Recognition of a Bacteroides carboxypeptidase regulatory-like domain by a helical minibinder

The exposed face of a β-sheet poses a mixed chemical problem. Its aromatic and aliphatic side chains lie among amides, carboxylates and backbone groups, and a partner has to cover the nonpolar surface without depriving polar groups of hydrogen bonds. Here such a face, together with a helix near the amino terminus, belonged to a carboxypeptidase regulatory-like domain-containing protein from Bacteroides. Its partner was an 88-residue minibinder.

Target sequence: MKQMVYLFILLLMGTVATSAQSNSSRLSVRGRILNEERQPIEFANIVLLSTDSIFIEGTCSSGDGSFEIVPPTHGEYLLQITSIGYKSLCRSCRSGDTDDWILEAD

Starting binder sequence: SEAKKRKAKEQLREFIAFIFSIVPEVRKDDLDDDIRKLEELAEENDIGELYNYIIEVLERNVPDPTFEKIIRWVASFIERLAKYAEED

All structures and effects on binding described here were predicted by computation, and none was measured. In the starting model, binder helices 1 and 4 lay against the target's strands, while helix 3 and part of helix 4 met the target's helix. Each variant was made from, and compared with, the current lead, which at first was the starting design.

Variant 1. Glu14→Arg reversed the charge of a helix 1 residue that rested against target Ile84. Predicted binding was weaker, and the substitution was dropped. The complex could not be modelled reliably, so it remained unclear whether the charge or the length of arginine was at fault.

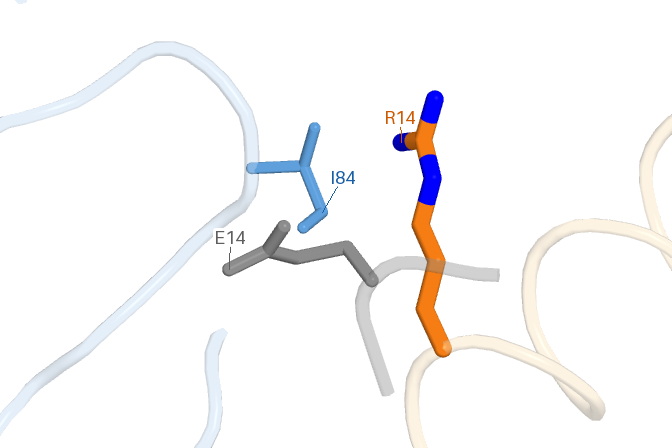
Glu14→Arg beside target Ile84, with the old side chain in gray, the new one in orange and the target residue in blue. These views use one predicted model apiece and draw its polar contacts as dashes; the discussion ignores those that don't recur across predictions.

Variant 2. Phe77→Val removed a helix 4 ring that touched target Phe43 and Cys60. Predicted affinity was essentially unchanged, and the current lead stood. Valine reached Cys60 but not Phe43. Binder Trp73 lost contact with target Asn45, while binder Arg80 gained a hydrogen bond to the Cys60 backbone, which may have offset the lost packing.

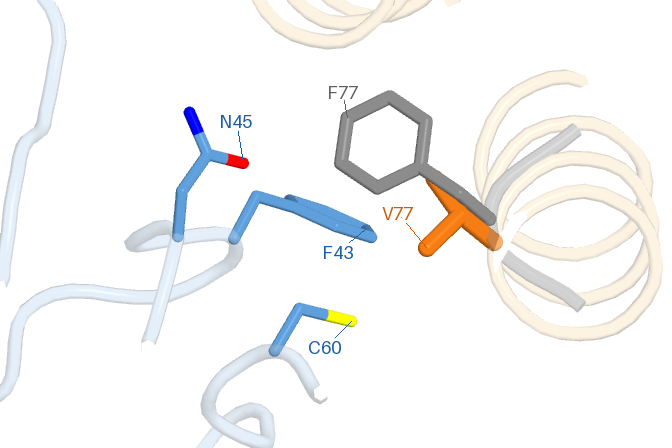
Phe77→Val with target Phe43, Asn45 and Cys60.

Variant 3. Ile70→Met + Leu81→Ile exchanged helix 4 side chains that lay against target Phe55 and Phe43, respectively. The pair made little difference to predicted binding and was not kept. Each new residue met the same ring as its predecessor, suggesting that these positions accepted nonpolar side chains of more than one shape.

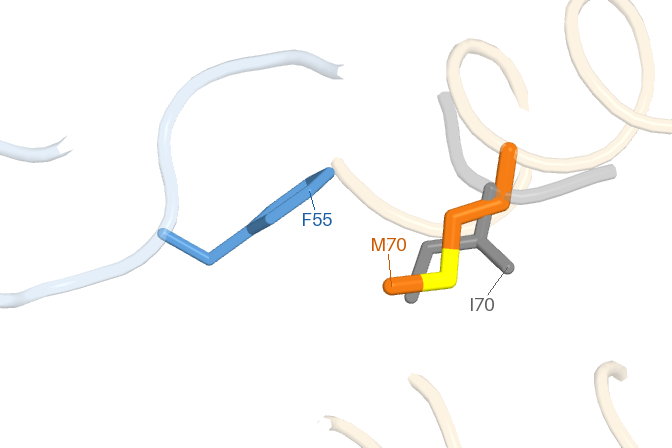
Ile70→Met beside target Phe55.

Variant 4. Asn52→His + Glu59→Val + Ile71→Ala altered the side facing the target's helix. Binder Asn52 had touched target Lys2 and binder Ile71 had touched target Ile9, while Glu59 had no lasting partner. Predicted affinity stayed about level, so the current lead remained. His52 and Ala71 made no persistent contacts, and Val59 only grazed target Val5. Binder Arg80 traded packing against target Phe43 for a hydrogen bond to the Cys60 backbone. The lost helix contacts therefore seemed to contribute little.

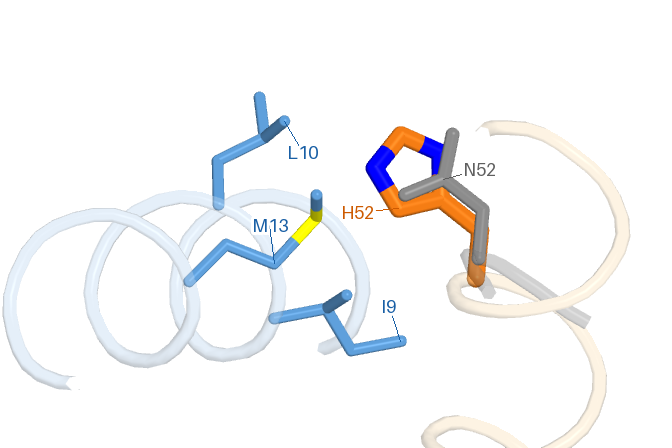
Asn52→His with target Ile9, Leu10 and Met13, the old binder superimposed on the new pose.

Variant 5. Phe18→Ala + Glu59→Tyr + Phe77→Pro replaced the ring lying over target Asn45 and Val47, the unengaged glutamate, and the ring against target Phe43 and Cys60. The combination was expected to hurt binding and was discarded. No dependable binding arrangement emerged. Proline lacks the amide hydrogen that a helix uses and may have distorted helix 4, although its effect was not isolated.

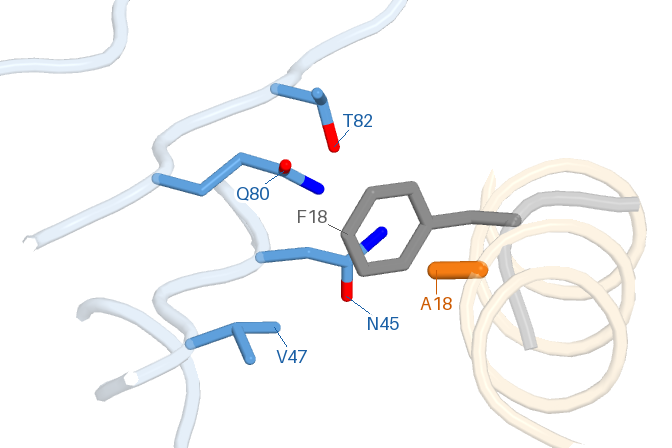
Phe18→Ala with target Asn45, Val47, Gln80 and Thr82.

Variant 6. Glu10→Asp + Phe77→Trp shortened a side chain touching target Ile84 and enlarged the one touching target Phe43 and Cys60. Predicted affinity decreased, and neither substitution was retained. The binder's placement was too uncertain to assign contacts. The indole may have been too bulky for a site where valine had sufficed, but the shorter acid could also have contributed.

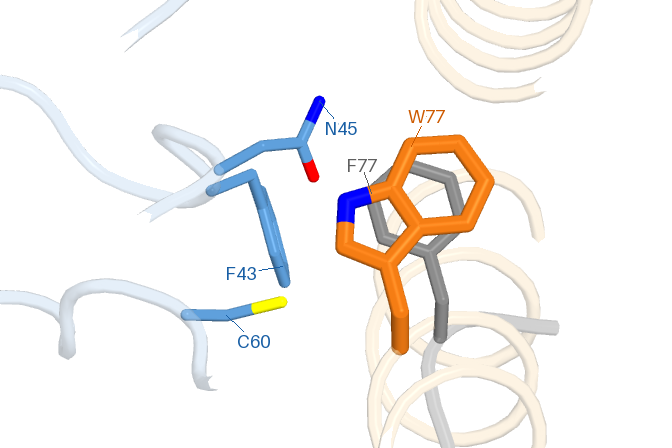
Phe77→Trp with target Phe43, Asn45 and Cys60.

Variant 7. Phe18→Val put a small branched side chain in place of the helix 1 ring over target Asn45 and Val47. Predicted binding was stronger, and this variant became the current lead. Valine touched Asn45 but not Val47, and binder Trp73 ceased to touch Asn45. These losses did not explain the gain; possibly the ring had crowded the site or shielded the asparagine amide from water.

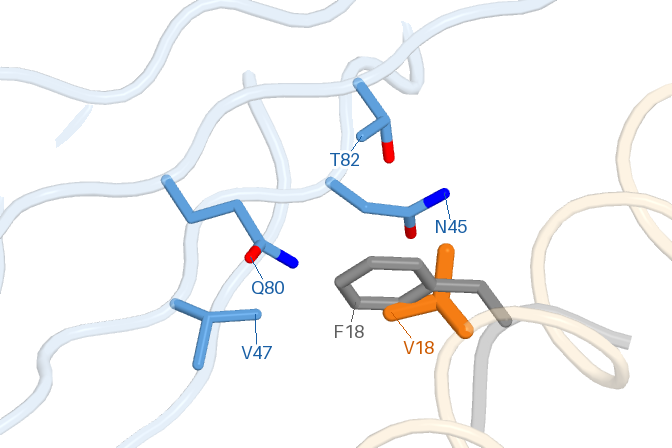
Phe18→Val with target Asn45, Val47, Gln80 and Thr82.

Variant 8. Arg80→Phe + Tyr84→His changed helix 4 residues that both lay against target Phe43, the arginine also donating a hydrogen bond to the backbone of target Ser61. Predicted affinity decreased sharply, and the pair was rejected. Phe80 touched target Glu42 and Phe43, but His84 found no regular partner. Binder Phe77 lost target Cys60, Leu81 lost Phe43, and Lys69 lost its bond to the Ile56 backbone. New contacts, including a salt bridge from binder Arg72 to target Glu57, evidently did not compensate. A phenyl ring cannot replace arginine's hydrogen bonding, a plausible cause alongside the lost tyrosine packing.

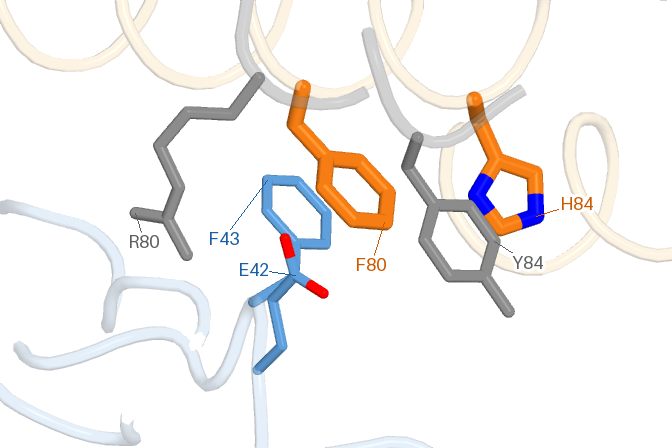
Arg80→Phe + Tyr84→His with target Glu42 and Phe43, the old binder superimposed on the new pose.

Variant 9. Phe15→Arg + Arg80→Ser replaced a helix 1 ring that only brushed target Asn45, along with the arginine engaging target Phe43 and Ser61. Predicted binding was much weaker, leaving the current lead in place. The model gave no trustworthy picture of the complex. Serine was probably too short to reach the target backbone, and a charge at position 15 may also have disturbed the binder's own packing.

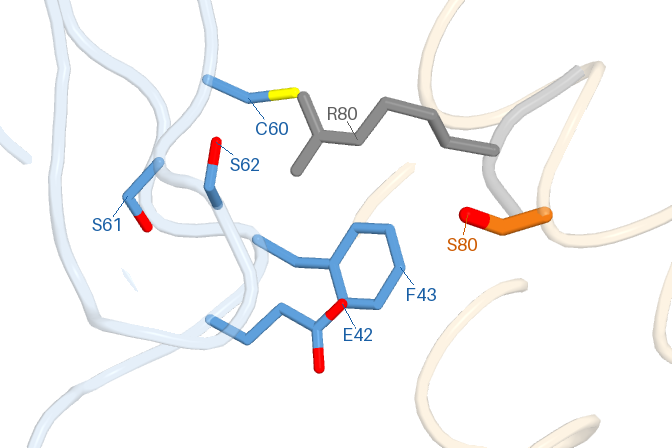
Arg80→Ser with target Glu42, Phe43, Cys60, Ser61 and Ser62, the variant superimposed on the earlier pose.

Variant 10. Gln11→Glu + Phe77→Trp altered two neighbours of target Phe43, the second of which also touched Cys60. Together they were expected to hurt binding severely, and both were dropped. No contacts could be assigned with confidence. Tryptophan at position 77 had again accompanied a loss, consistent with crowding, although a new carboxylate near the Phe43 ring might also have been costly.

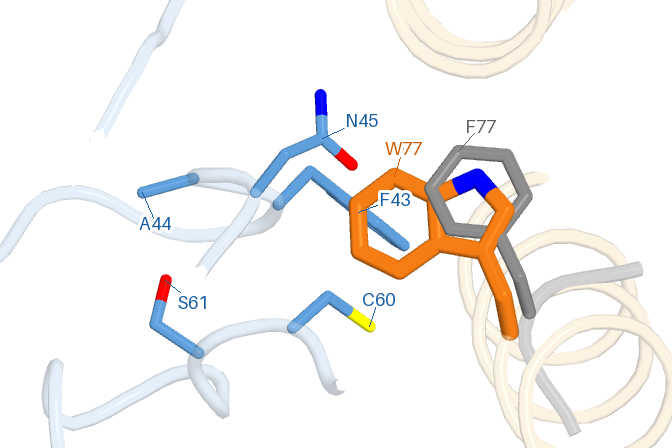
Phe77→Trp with target Phe43, Ala44, Asn45, Cys60 and Ser61, the variant superimposed on the earlier pose.

Variant 11. Val26→Phe + Lys69→Arg + Ile70→Leu changed a residue with no lasting target contact, a lysine hydrogen-bonded to the backbone of target Ile56, and an isoleucine against target Phe55. Predicted affinity increased, and all three substitutions passed into the current lead. Arg69 bonded to the backbones of Phe55 and Ile56 and lay against Ile56, Leu70 still met Phe55, and Phe26 stayed unengaged. Binder Trp73 regained target Asn45 but lost its hydrogen bond to the Thr59 backbone, and binder Phe77 lost target Phe43. The broad guanidinium group may have suited the exposed backbone, but its contribution could not be separated from the others.

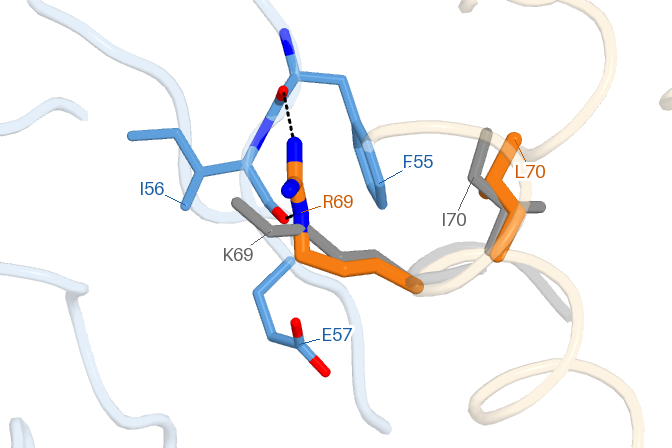
Lys69→Arg + Ile70→Leu with target Phe55, Ile56 and Glu57, the old binder superimposed on the new pose.

Variant 12. Leu70→Gln placed an amide where leucine had covered target Phe55. Predicted binding became far weaker, so leucine stayed. Glutamine still touched the ring, but the binder shifted and its Trp73 lost target Asn45. Binder Glu14 gained a hydrogen bond to target Thr82, and Arg69 a salt bridge to target Glu57. Since isoleucine, methionine and leucine had all been accommodated, the likely cost was burying a polar group against Phe55.

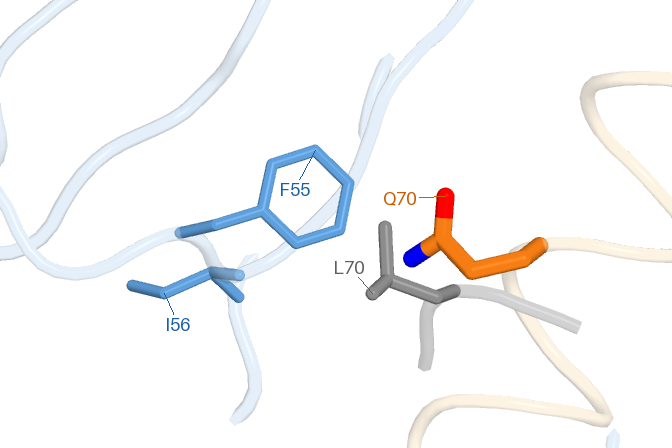
Leu70→Gln with target Phe55 and Ile56.

Variant 13. Lys7→Arg + Pro24→Gly involved helix 1 residues that made no sustained contact with the target. The pair was expected to help binding and was carried forward in the current lead. Neither new residue engaged the target, although binder Phe77 recovered target Phe43 and Arg69 lost its packing against target Ile56. The contacts offered no clear explanation, and an indirect effect on the binder's conformation was possible.

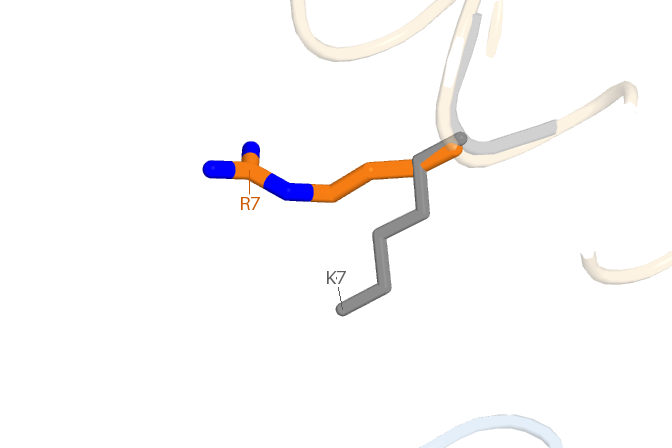
Lys7→Arg, the old binder superimposed on the new pose, with no target residue near enough to be drawn.

Variant 14. Ile19→Leu + Trp73→Phe changed a residue without a regular target partner and the indole that spanned target Asn45, Val47, Phe55, Gly58 and Thr59. Predicted affinity decreased, and the variant was set aside. Phe73 kept all those contacts except Asn45. Binder Arg80 lost its hydrogen bonds to the backbone of target Cys60 and Ser61, instead meeting Phe43 and forming a salt bridge with Glu42. The Asn45 contact had been lost harmlessly before, so the smaller ring area or the arginine's rearrangement seemed likelier causes, with a role for Leu19 not excluded.

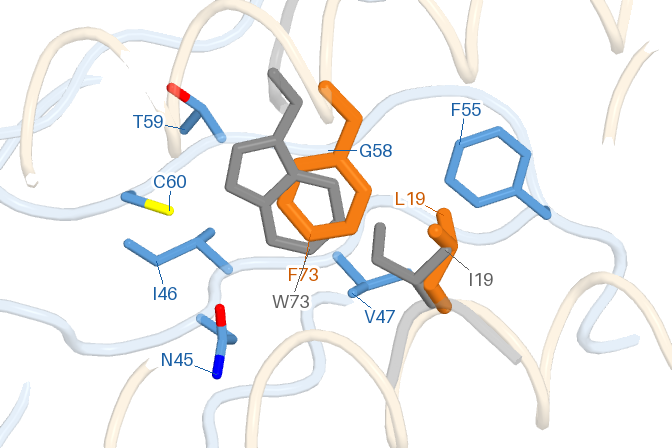
Ile19→Leu + Trp73→Phe with target residues including Asn45, Val47, Phe55, Gly58 and Thr59.

Variant 15. Arg69→Lys restored the original residue where arginine now bonded to the backbone of target Ile56 and lay against Glu57 in a salt bridge. Predicted binding was about the same, and the current lead kept arginine. Lysine preserved the backbone bond and the Glu57 packing, but not the salt bridge. The binder shifted, its Glu14 bonding to target Thr82 and its Arg80 engaging target Glu42 and Phe43. Either cation apparently served, which cast doubt on arginine as the sole source of the gain in variant 11.

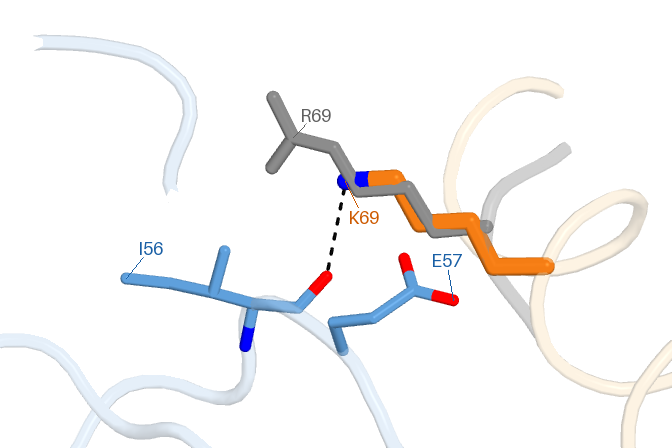
Arg69→Lys with target Ile56 and Glu57.

Variant 16. Ile22→Met lengthened a helix 1 side chain that rested on target Phe55. The substitution was expected to hurt binding and was not adopted. Methionine kept Phe55 and also reached target Val47, so the contacts alone did not account for the loss. Its flexible chain may have cost more to immobilize than the compact, branched isoleucine.

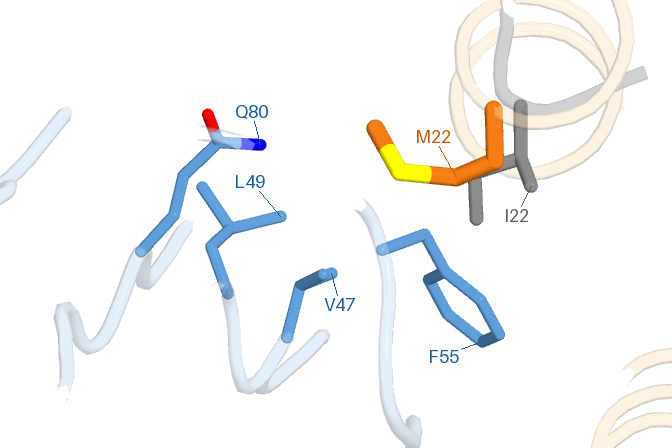
Ile22→Met with target Val47, Leu49, Phe55 and Gln80.

The best design overall was variant 13, which differed from the start by Lys7→Arg + Phe18→Val + Pro24→Gly + Val26→Phe + Lys69→Arg + Ile70→Leu. Its predicted binding was far stronger than that of the starting design, and its interface was modelled with confidence.

Final binder sequence: SEAKKRRAKEQLREFIAVIFSIVGEFRKDDLDDDIRKLEELAEENDIGELYNYIIEVLERNVPDPTFERLIRWVASFIERLAKYAEED

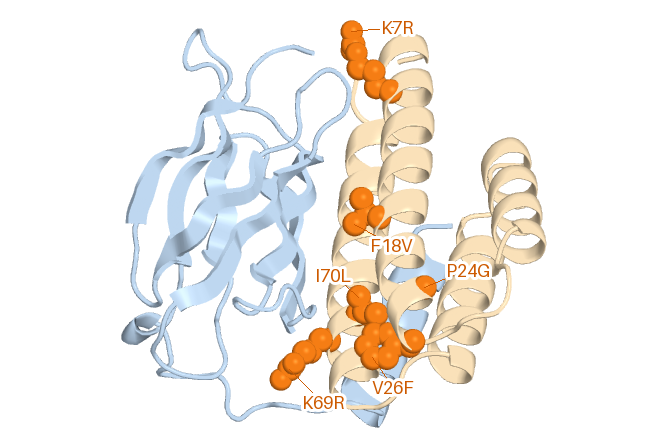
The final complex, with the target in pale blue, the binder in pale orange and the side chains that differ from the start as orange spheres.

The predictions favored a binder that covered both target Phe55 and Phe43. Around Phe55 lay binder Ile22, Thr66, a nonpolar residue at position 70, and Trp73, whose broad ring extended across the neighbouring strands. Around Phe43 lay binder Gln11, Phe77, Leu81 and Tyr84, with valine tolerated at 77 and isoleucine at 81. Over target Asn45, valine was preferred to phenylalanine at binder position 18, the only gain traced to a single substitution. Long cationic hydrogen-bond donors flanked this packing: arginine or lysine at 69 for the backbone of target Ile56, and arginine at 80 for that of Cys60 and Ser61. The contacts tested on the target's helix appeared to matter less.

The clearest changes to avoid were glutamine at binder position 70, arginine at 14 and methionine at 22, each of which lowered predicted affinity alone. The predictions also disfavored replacing Arg80, shrinking Trp73, and placing tryptophan or proline at 77, although these were tested only alongside other substitutions. On this surface they appeared to favor side chains of suitable size and polarity over those that merely reached more of the target.